The target was subunit A of dipicolinate synthase from Clostridia, part of the enzyme that makes dipicolinic acid for bacterial spores.

Target sequence, possibly a single domain: MYRFLILGGDPRQLYMARFLKQAGHEISLYYETDLSFSLQEAMEHSHIILCPVPFTKDQKNIHSHNRLSGLEIKRFLQHLRQGHVLFGGNIPAAVKEHCVSAGVPFYDFMKMDEVACKNAVATAEGAIAEAISLSPMNLHQSNCLVTGWGRCAEALAAKLKGMDARVTVAGRCKDKLAHAFCHGYDTLLLEDLDPHIHTFDFIFNTIPAMVLDAPLAMGIQPDAVVIDIASAPGGVDFDTCRKHAVRAKLCPGLPGIYSPMTSARILCQAVMDHL

Starting design, a 68-residue helical minibinder: MSEEERRRLLREEAERLAAKLVEADDDDYGAIEQEIEETFGKFDLDEEEQEEFLAQIQAAIEEIRRRR

The two are predicted to dock like this:
């Protein structure tokens, strides 16, 4: 039995608290504004500190969905000491430096392959949900383009094929495209997209660099939907899409939005595997 | 650190990450995205500075591609 402190974040924190409590652990939840305890009291009581994914969005405060007061990183570090274990996503350098000097073990969810692999499925489902929400068309027998062939692209292509879409995978690496071909997808080199771009009803980008630039975006057919699930800087010229009335959206953080319970279970398993 | 030195270091980092992105295959993207996030923390970038840094990366990618 461990004593956990779960800080800030989003609904994933609530599900993590539920799962860990059901497993027989003691939970302190610093999530809502009507707390009966201080951060200091909760940290003094707890052994395992679960910070959110991402840890911070402003480099000053631990991220919270409601801008919860009392989560200043500098204040948090004052109470983080030997005997604690820290988990979080994209842990800032200043926090890691403190952990090293204070003898606090720390684990970054965003550097764990198992978390990335399992979250790719949730990301794929979220991308499809976004595409359906924006689209005047169904996916059934539609022409879908997926750019890239990493974990997210593989999961997404499989889900799209399961919905009877006609999937084309575009990338720059011929070996990766051969792997996609072996899974039954049509393939294109990114450099060869221009003569074909007008044929796609749905376009999903997973490459975190510009691939749907202004000339290419101008060729996208007017009813198409573009979903960019890559991290910053993304791969779509959204200004050009907007100017030409193409339905395009950058969709970060999909596992937390669409599948917070599943994402929380993945994170809890990762936590228990490192204890 | 002077503001001029800070801007120079950020520009150099943007050029380095752009070069990595141009040469990256699908297995490399996660690590490069993590390096971008680490730069935000290392230089204590606020939201506006993060957007500017991302734009610098994109501009550097376009420059590299133009030379080819």
């Amino acid at each position: 039995m461990y004593r956990f402190l779960i800080l800030g974040g989003d609904p994933r924190q609530l599900y993590m608290a539920r799962f860990l409590k059901q497993a027989g652990h003691e939970i302190s939840l610093y999530y809502e504004t009507d707390l009966s305890f201080s951060l200091q009291e909760a940290m003094e009581h707890s052994h395992i500190i679960l910070c959110p994914v991402p840890f911070t969005k402003d480099q000053k405060n631990i991220h919270s969905h409601n801008r919860l007061s009392g989560l200043e990183i500098k204040r948090f570090l004052q109470h983080l000491r030997q005997g604690h274990v820290l988990f979080g996503g994209n842990i800032p350098a200043a926090v890691k430096e403190h952990c090293v000097s204070a003898g606090v073990p720390f684990y970054d969810f965003m550097k764990m392959d198992e978390v990335a692999c399992k979250n790719a499925v949730a990301t794929a489902e979220g991308a499809i949900a976004e595409a359906i929400s924006l689209s005047p068309m169904n996916l059934h027998q539609s022409n879908c383009l997926v750019t890239g062939w990493g974990r997210c692209a593989e999961a997404l292509a499989a889900k799209l094929k399961g919905m009877d879409a006609r999937v084309t995978v575009a990338g720059r690496c011929k070996d990766k495209l051969a792997h996609a071909f072996c899974h039954g997808y049509d393939t294109l080199l990114l450099e060869d997209l221009d003569p074909h771009i007008h044929t796609f009803d749905f376009i999903f980008n997973t490459i975190p660099a510009m691939v749907l630039d202004a000339p290419l975006a101008m060729g996208i057919q007017p009813d198409a939907v573009v979903i960019d699930i890559a991290s910053a800087p993304g791969g779509v010229d959204f200004d050009t899409c907007r100017k030409h009335a193409v339905r395009a959206k950058l969709c970060p953080g999909l596992p937390g939005i669409y599948s917070p319970m599943t994402s929380a279970r993945i994170l809890c398993q990762a936590v228990m595997d490192h204890l | 650190m002077s503001e001029e030195e800070r801007r120079r270091l950020l520009r150099e980092e943007a050029e380095r990450l752009a070069a990595k992105l141009v040469e990256a295959d699908d297995d490399d993207y996660g690590a490069i995205e993590q390096e971008i996030e680490e730069t935000f923390g290392k230089f204590d970038l606020d939201e506006e500075e993060q957007e500017e840094f991302l734009a610098q990366i994109q501009a550097a990618i376009e420059e590299i591609r133009r030379r080819r």

The site consisted mostly of target loops, spanning Lys57 to Gln59, Asn90, Gly148 to Gly150, Arg172 to Cys173, Ile207 to Met210 and Ser231 to Gly234, with Lys111 and Lys176 on helices. All structures were computed, and every outcome came from comparing predicted interfaces rather than from measurement. Each design was made from the best so far, called the parent.

## Design 1: Asp26Leu

The predicted outcome of Asp26Leu for engagement of the target was a loss. The edit replaced an acid on the binder's second helix with a hydrophobic side chain. Neither version could be placed reliably on the target, so no contacts explained the difference.

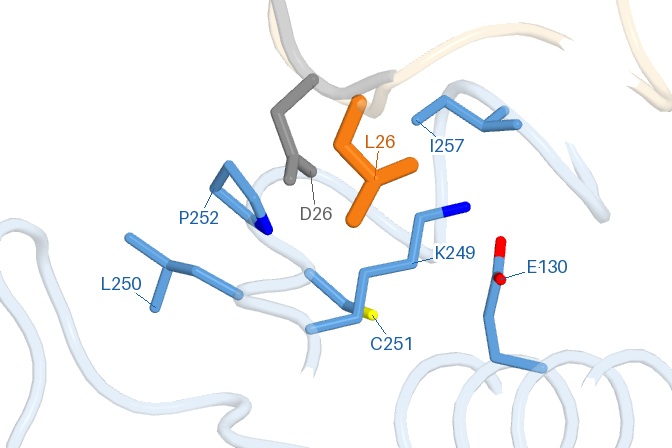
Asp26Leu near target Glu130, Lys249 to Pro252 and Ile257, with the old binder laid onto the new pose, the old side chain gray, the new one orange and target residues blue. In every panel, a dashed line is a polar contact in that particular model; some don't hold up in repeat predictions, and the text doesn't count them.

## Design 2: Phe40Trp

Put simply, Phe40Trp was predicted to make the binder stick less tightly. It enlarged an aromatic side chain on the second helix, but the pose remained uncertain, and the starting design stayed the parent.

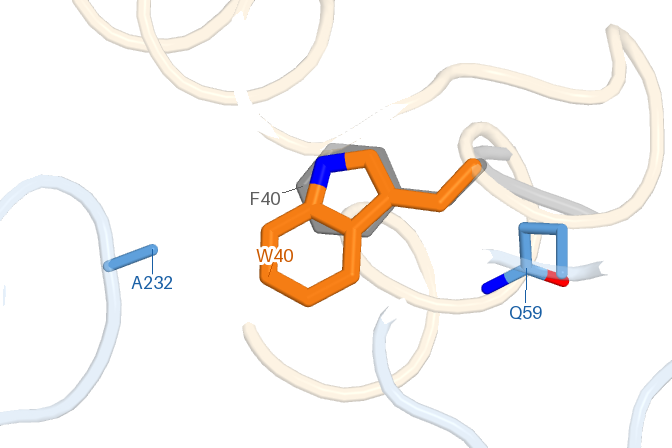
Phe40Trp with target Gln59 and Ala232.

## Design 3: Glu37Gln

With Glu37Gln, predicted binding improved greatly. The binder now had a credible pose, in which Gln37, on the second helix, just brushed target Gln59 and Asn90. Such light contact hardly explained the gain, though exchanging a charge for an amide that can both donate and accept hydrogen bonds may have suited these neutral polar neighbors. This became the parent.

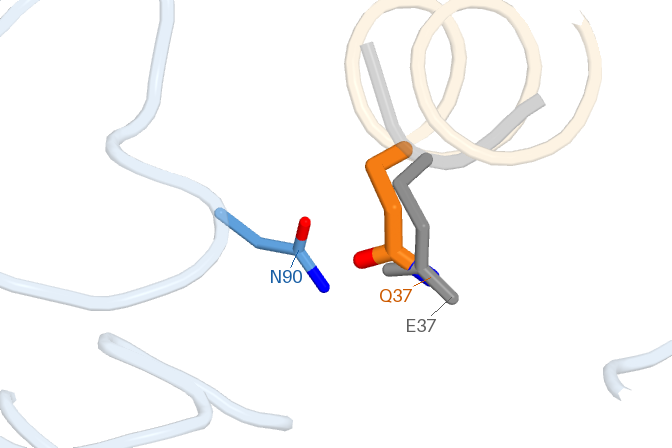
Glu37Gln with target Asn90.

## Design 4: Glu33Val

For the Glu33Val variant, predicted binding deteriorated. In the parent, Glu33 on the second helix lay against target Ser231 and hydrogen-bonded to it. Valine's side chain cannot make that bond, which may have mattered in this parent. The pose became uncertain, and the edit was dropped.

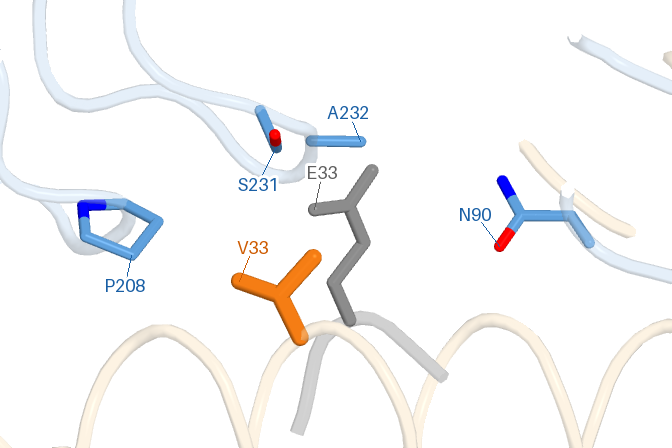
Glu33Val with target Asn90, Pro208, Ser231 and Ala232.

## Design 5: Asp26His

Asp26His brought a large loss in predicted engagement. Binder Asp26 had nestled against the target's Gly148 to Gly150 loop, hydrogen-bonding to the backbone of Trp149 and Gly150. With histidine, no dependable pose remained. A small carboxylate suits exposed backbone NH groups, and the bulkier ring, like leucine earlier, was probably a poor substitute. Asp26 stayed.

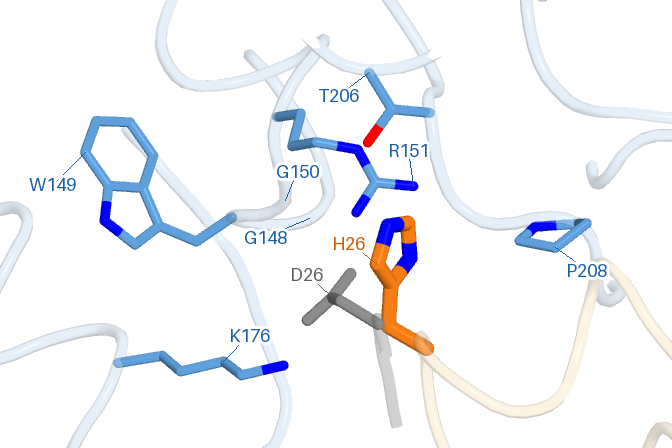
Asp26His with target Gly148 to Arg151, Lys176, Thr206 and Pro208.

## Design 6: Glu33Leu

Glu33Leu was expected to make the binder stick far less tightly. Like valine, leucine gave up the hydrogen bond to target Ser231 and left the pose unresolved. The extra hydrophobic bulk apparently offered no compensation, and the parent stood.

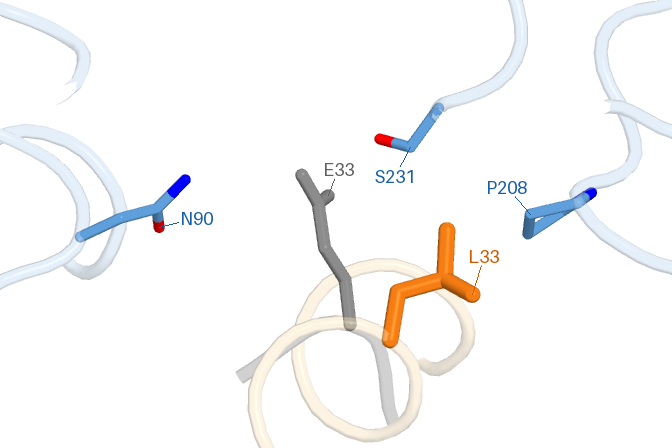
Glu33Leu with target Asn90, Pro208 and Ser231.

## Design 7: Leu21Met

On the matter of Leu21Met, modelled binding suffered badly. Leu21, on the binder's first helix, had rested against target Pro233, whereas the methionine version could not be placed with confidence. Both residues are hydrophobic, so leucine's branched, less flexible shape may have fitted the proline ring better. Leu21 was retained.

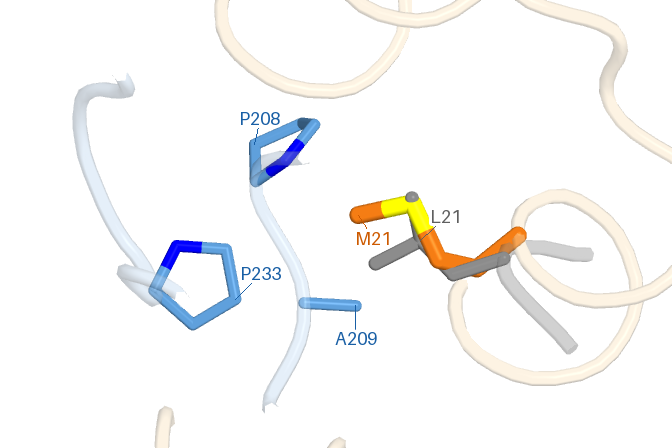
Leu21Met with target Pro208, Ala209 and Pro233.

## Design 8: Gln34Asp

For the Gln34Asp variant, binding probably improved. Gln34, on the second helix, had hydrogen-bonded to target Asn90 and leaned on Lys111. Aspartate lost that bond but added a salt bridge to the lysine, a plausible source of the gain. Elsewhere, binder Glu47 met target Lys57, while binder Phe40 and Gly41 lost contact with target Gln59. The edit was carried forward.

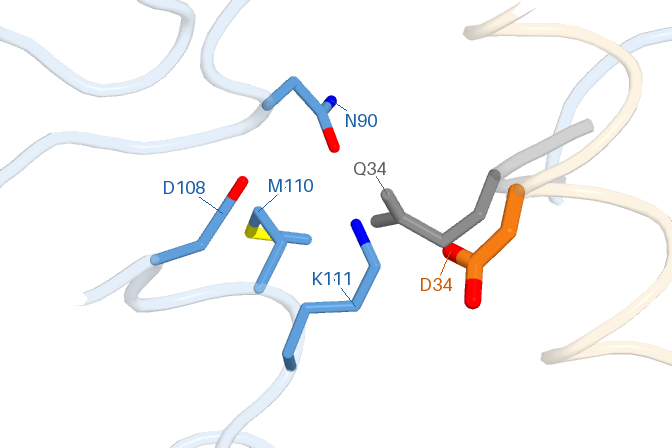
Gln34Asp with target Asn90, Asp108, Met110 and Lys111.

## Design 9: Gln58Asn

The computed outcome of Gln58Asn was an improvement. On the binder's third helix, both amides hydrogen-bonded to the backbone of target Met210, Pro233 and Gly234 and packed against Met210 and Pro233. The shorter side chain may have drawn the binder closer, since its Leu21, Ile57 and Glu62 gained contact with target Ala209, Pro233 and Met210, respectively. This became the parent.

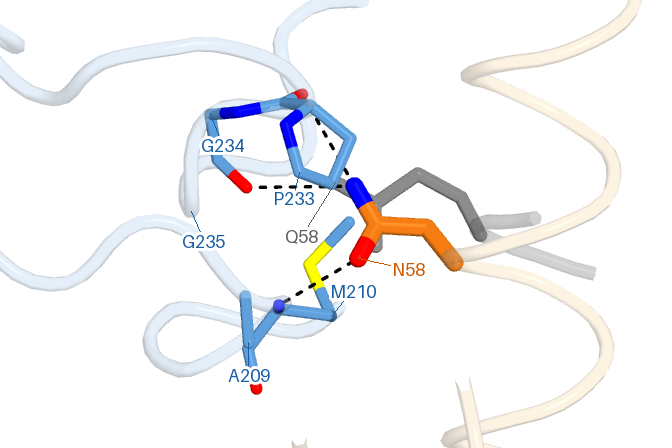
Gln58Asn with target Ala209, Met210 and Pro233 to Gly235.

## Design 10: Leu54Asn

Leu54Asn was predicted to make the binder stick more tightly. Asparagine, on the third helix, touched target Ala232 and Pro233 just as leucine had, so its own contacts did not explain the gain. Binder Ile36 newly reached Ala232, suggesting that the smaller residue let its neighbors settle against this loop. Asn54 was kept.

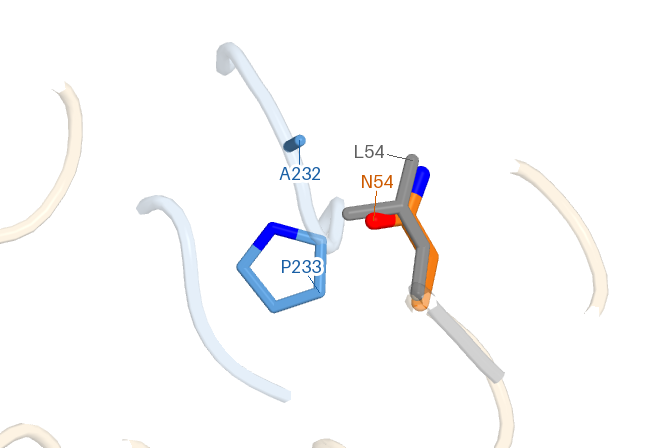
Leu54Asn with target Ala232 and Pro233.

## Design 11: Glu23Asp/Glu33Val/Phe40Trp/Glu62Val

With Glu23Asp/Glu33Val/Phe40Trp/Glu62Val, predicted binding improved. On the first helix, Glu23 had only grazed target Arg172, whereas Asp23 hydrogen-bonded to it through the binder's backbone. Val33 lost the hydrogen bond to target Ser231 but packed against both Ser231 and Pro208. Trp40 settled on target Ala232, which phenylalanine had scarcely reached, and Val62, on the third helix, kept the contact with target Met210. Meanwhile, binder Asp26 lost its packing against target Gly150, and binder Ile36 and Asn54 lost theirs against Ala232.

No single edit could take the credit. Glu33Val and Phe40Trp had each lowered predicted binding alone in earlier parents, so their effects probably depended on the surrounding sequence. All four edits were carried forward.

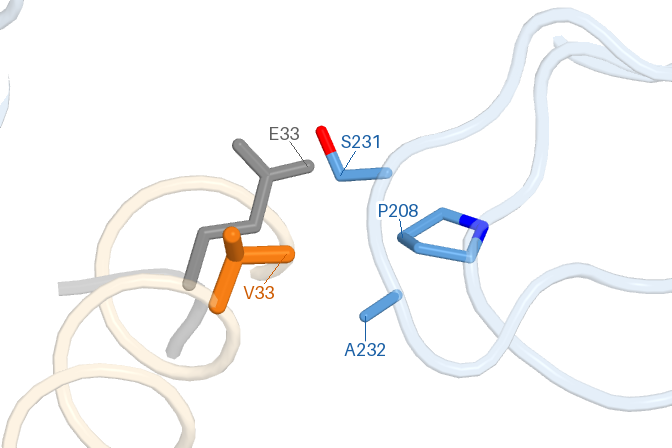
Glu33Val, one of the combined edits, with target Pro208, Ser231 and Ala232.

## Design 12: Asn58Ala

For the Asn58Ala variant, predicted binding deteriorated sharply. Alanine lost the hydrogen bonds to the backbone of target Met210, Pro233 and Gly234 and only skimmed Met210, which binder Val62 also stopped touching. New contacts from binder Asp26 to target Gly150 and from Ile36 to Pro233 did not compensate. Shortening this side chain apparently helped only while the amide remained, so Asn58 stayed.

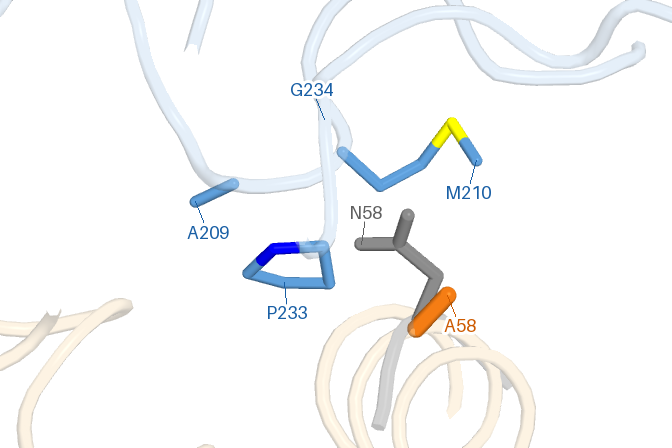
Asn58Ala with target Ala209, Met210, Pro233 and Gly234.

## Design 13: Asp23Pro

Asp23Pro left predicted engagement essentially unchanged. Proline kept the hydrogen bond from the binder's backbone to target Arg172, and binder Asp26 regained its packing against target Gly150. A bond made by the main chain would explain why such different side chains served about equally. The parent was retained.

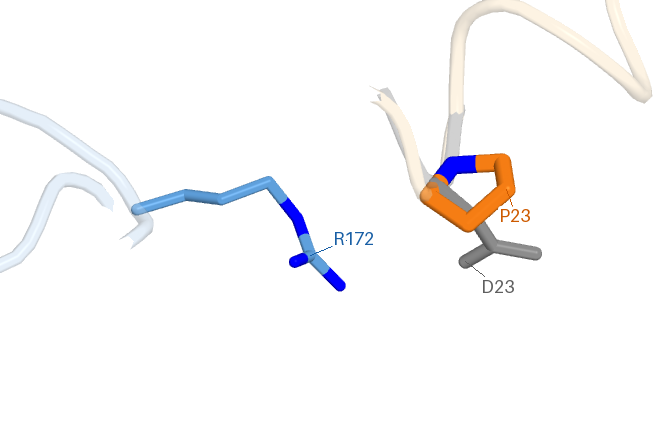
Asp23Pro with target Arg172.

## Design 14: Asn54Leu

Put simply, Asn54Leu was expected to loosen binding. Leucine touched target Ala232 as well as the Pro233 that asparagine had contacted, but binder Leu21 and Ile57 lost Pro233, and Trp40 lost Ala232. As design 10 had suggested, the larger residue may have held its neighbors off the loop. Asn54 stayed.

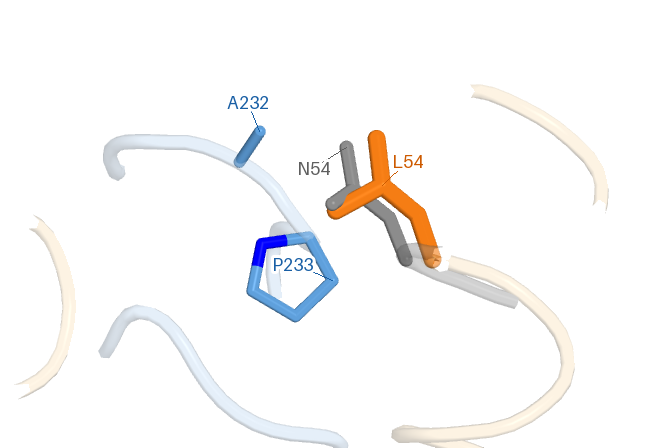
Asn54Leu with target Ala232 and Pro233.

## The final design

Design 11 was the best overall, with a confidently modelled interface and far better predicted binding than the start. It carried Glu23Asp/Glu33Val/Gln34Asp/Glu37Gln/Phe40Trp/Leu54Asn/Gln58Asn/Glu62Val.

Final sequence: MSEEERRRLLREEAERLAAKLVDADDDDYGAIVDEIQETWGKFDLDEEEQEEFNAQINAAIVEIRRRR

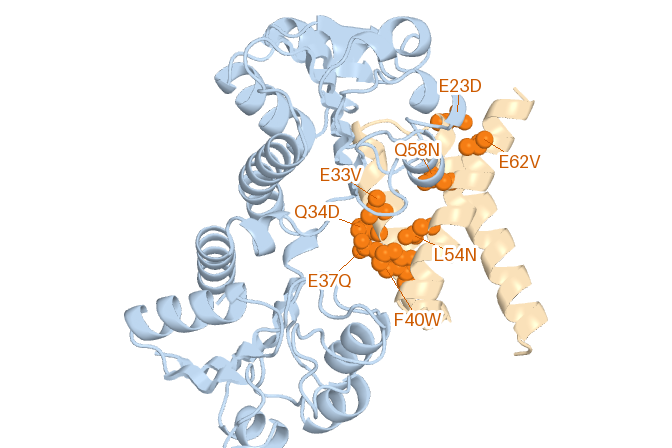
The final complex, with the target pale blue, the binder pale orange and side chains that differ from the start as orange spheres.

## What the target wanted

The predictions favored a binder seated against the target's Ile207 to Met210 and Ser231 to Gly234 loops. Binder position 58 needed an amide to bond with their backbone, preferably asparagine, and position 54 did better with asparagine than leucine. Binder Leu21, Tyr29, Val33, Trp40, Ile57, Ile61 and Val62 supplied the surrounding nonpolar packing, though Val33, Trp40 and Val62 were favored only as part of a combination.

Around this core, the predictions favored aspartate at binder position 26 for the Trp149 backbone, aspartate at 34 for Lys111 and neutral glutamine at 37, which ended up hydrogen-bonded to Asn90. Binder Asp27 also paired with target Lys176, but was never varied. Position 23 reached target Arg172 through its backbone and accepted either aspartate or proline.

The predictions argued against removing the amide at binder position 58, placing leucine or histidine at 26, substituting methionine at 21, or making position 33 hydrophobic without accompanying edits.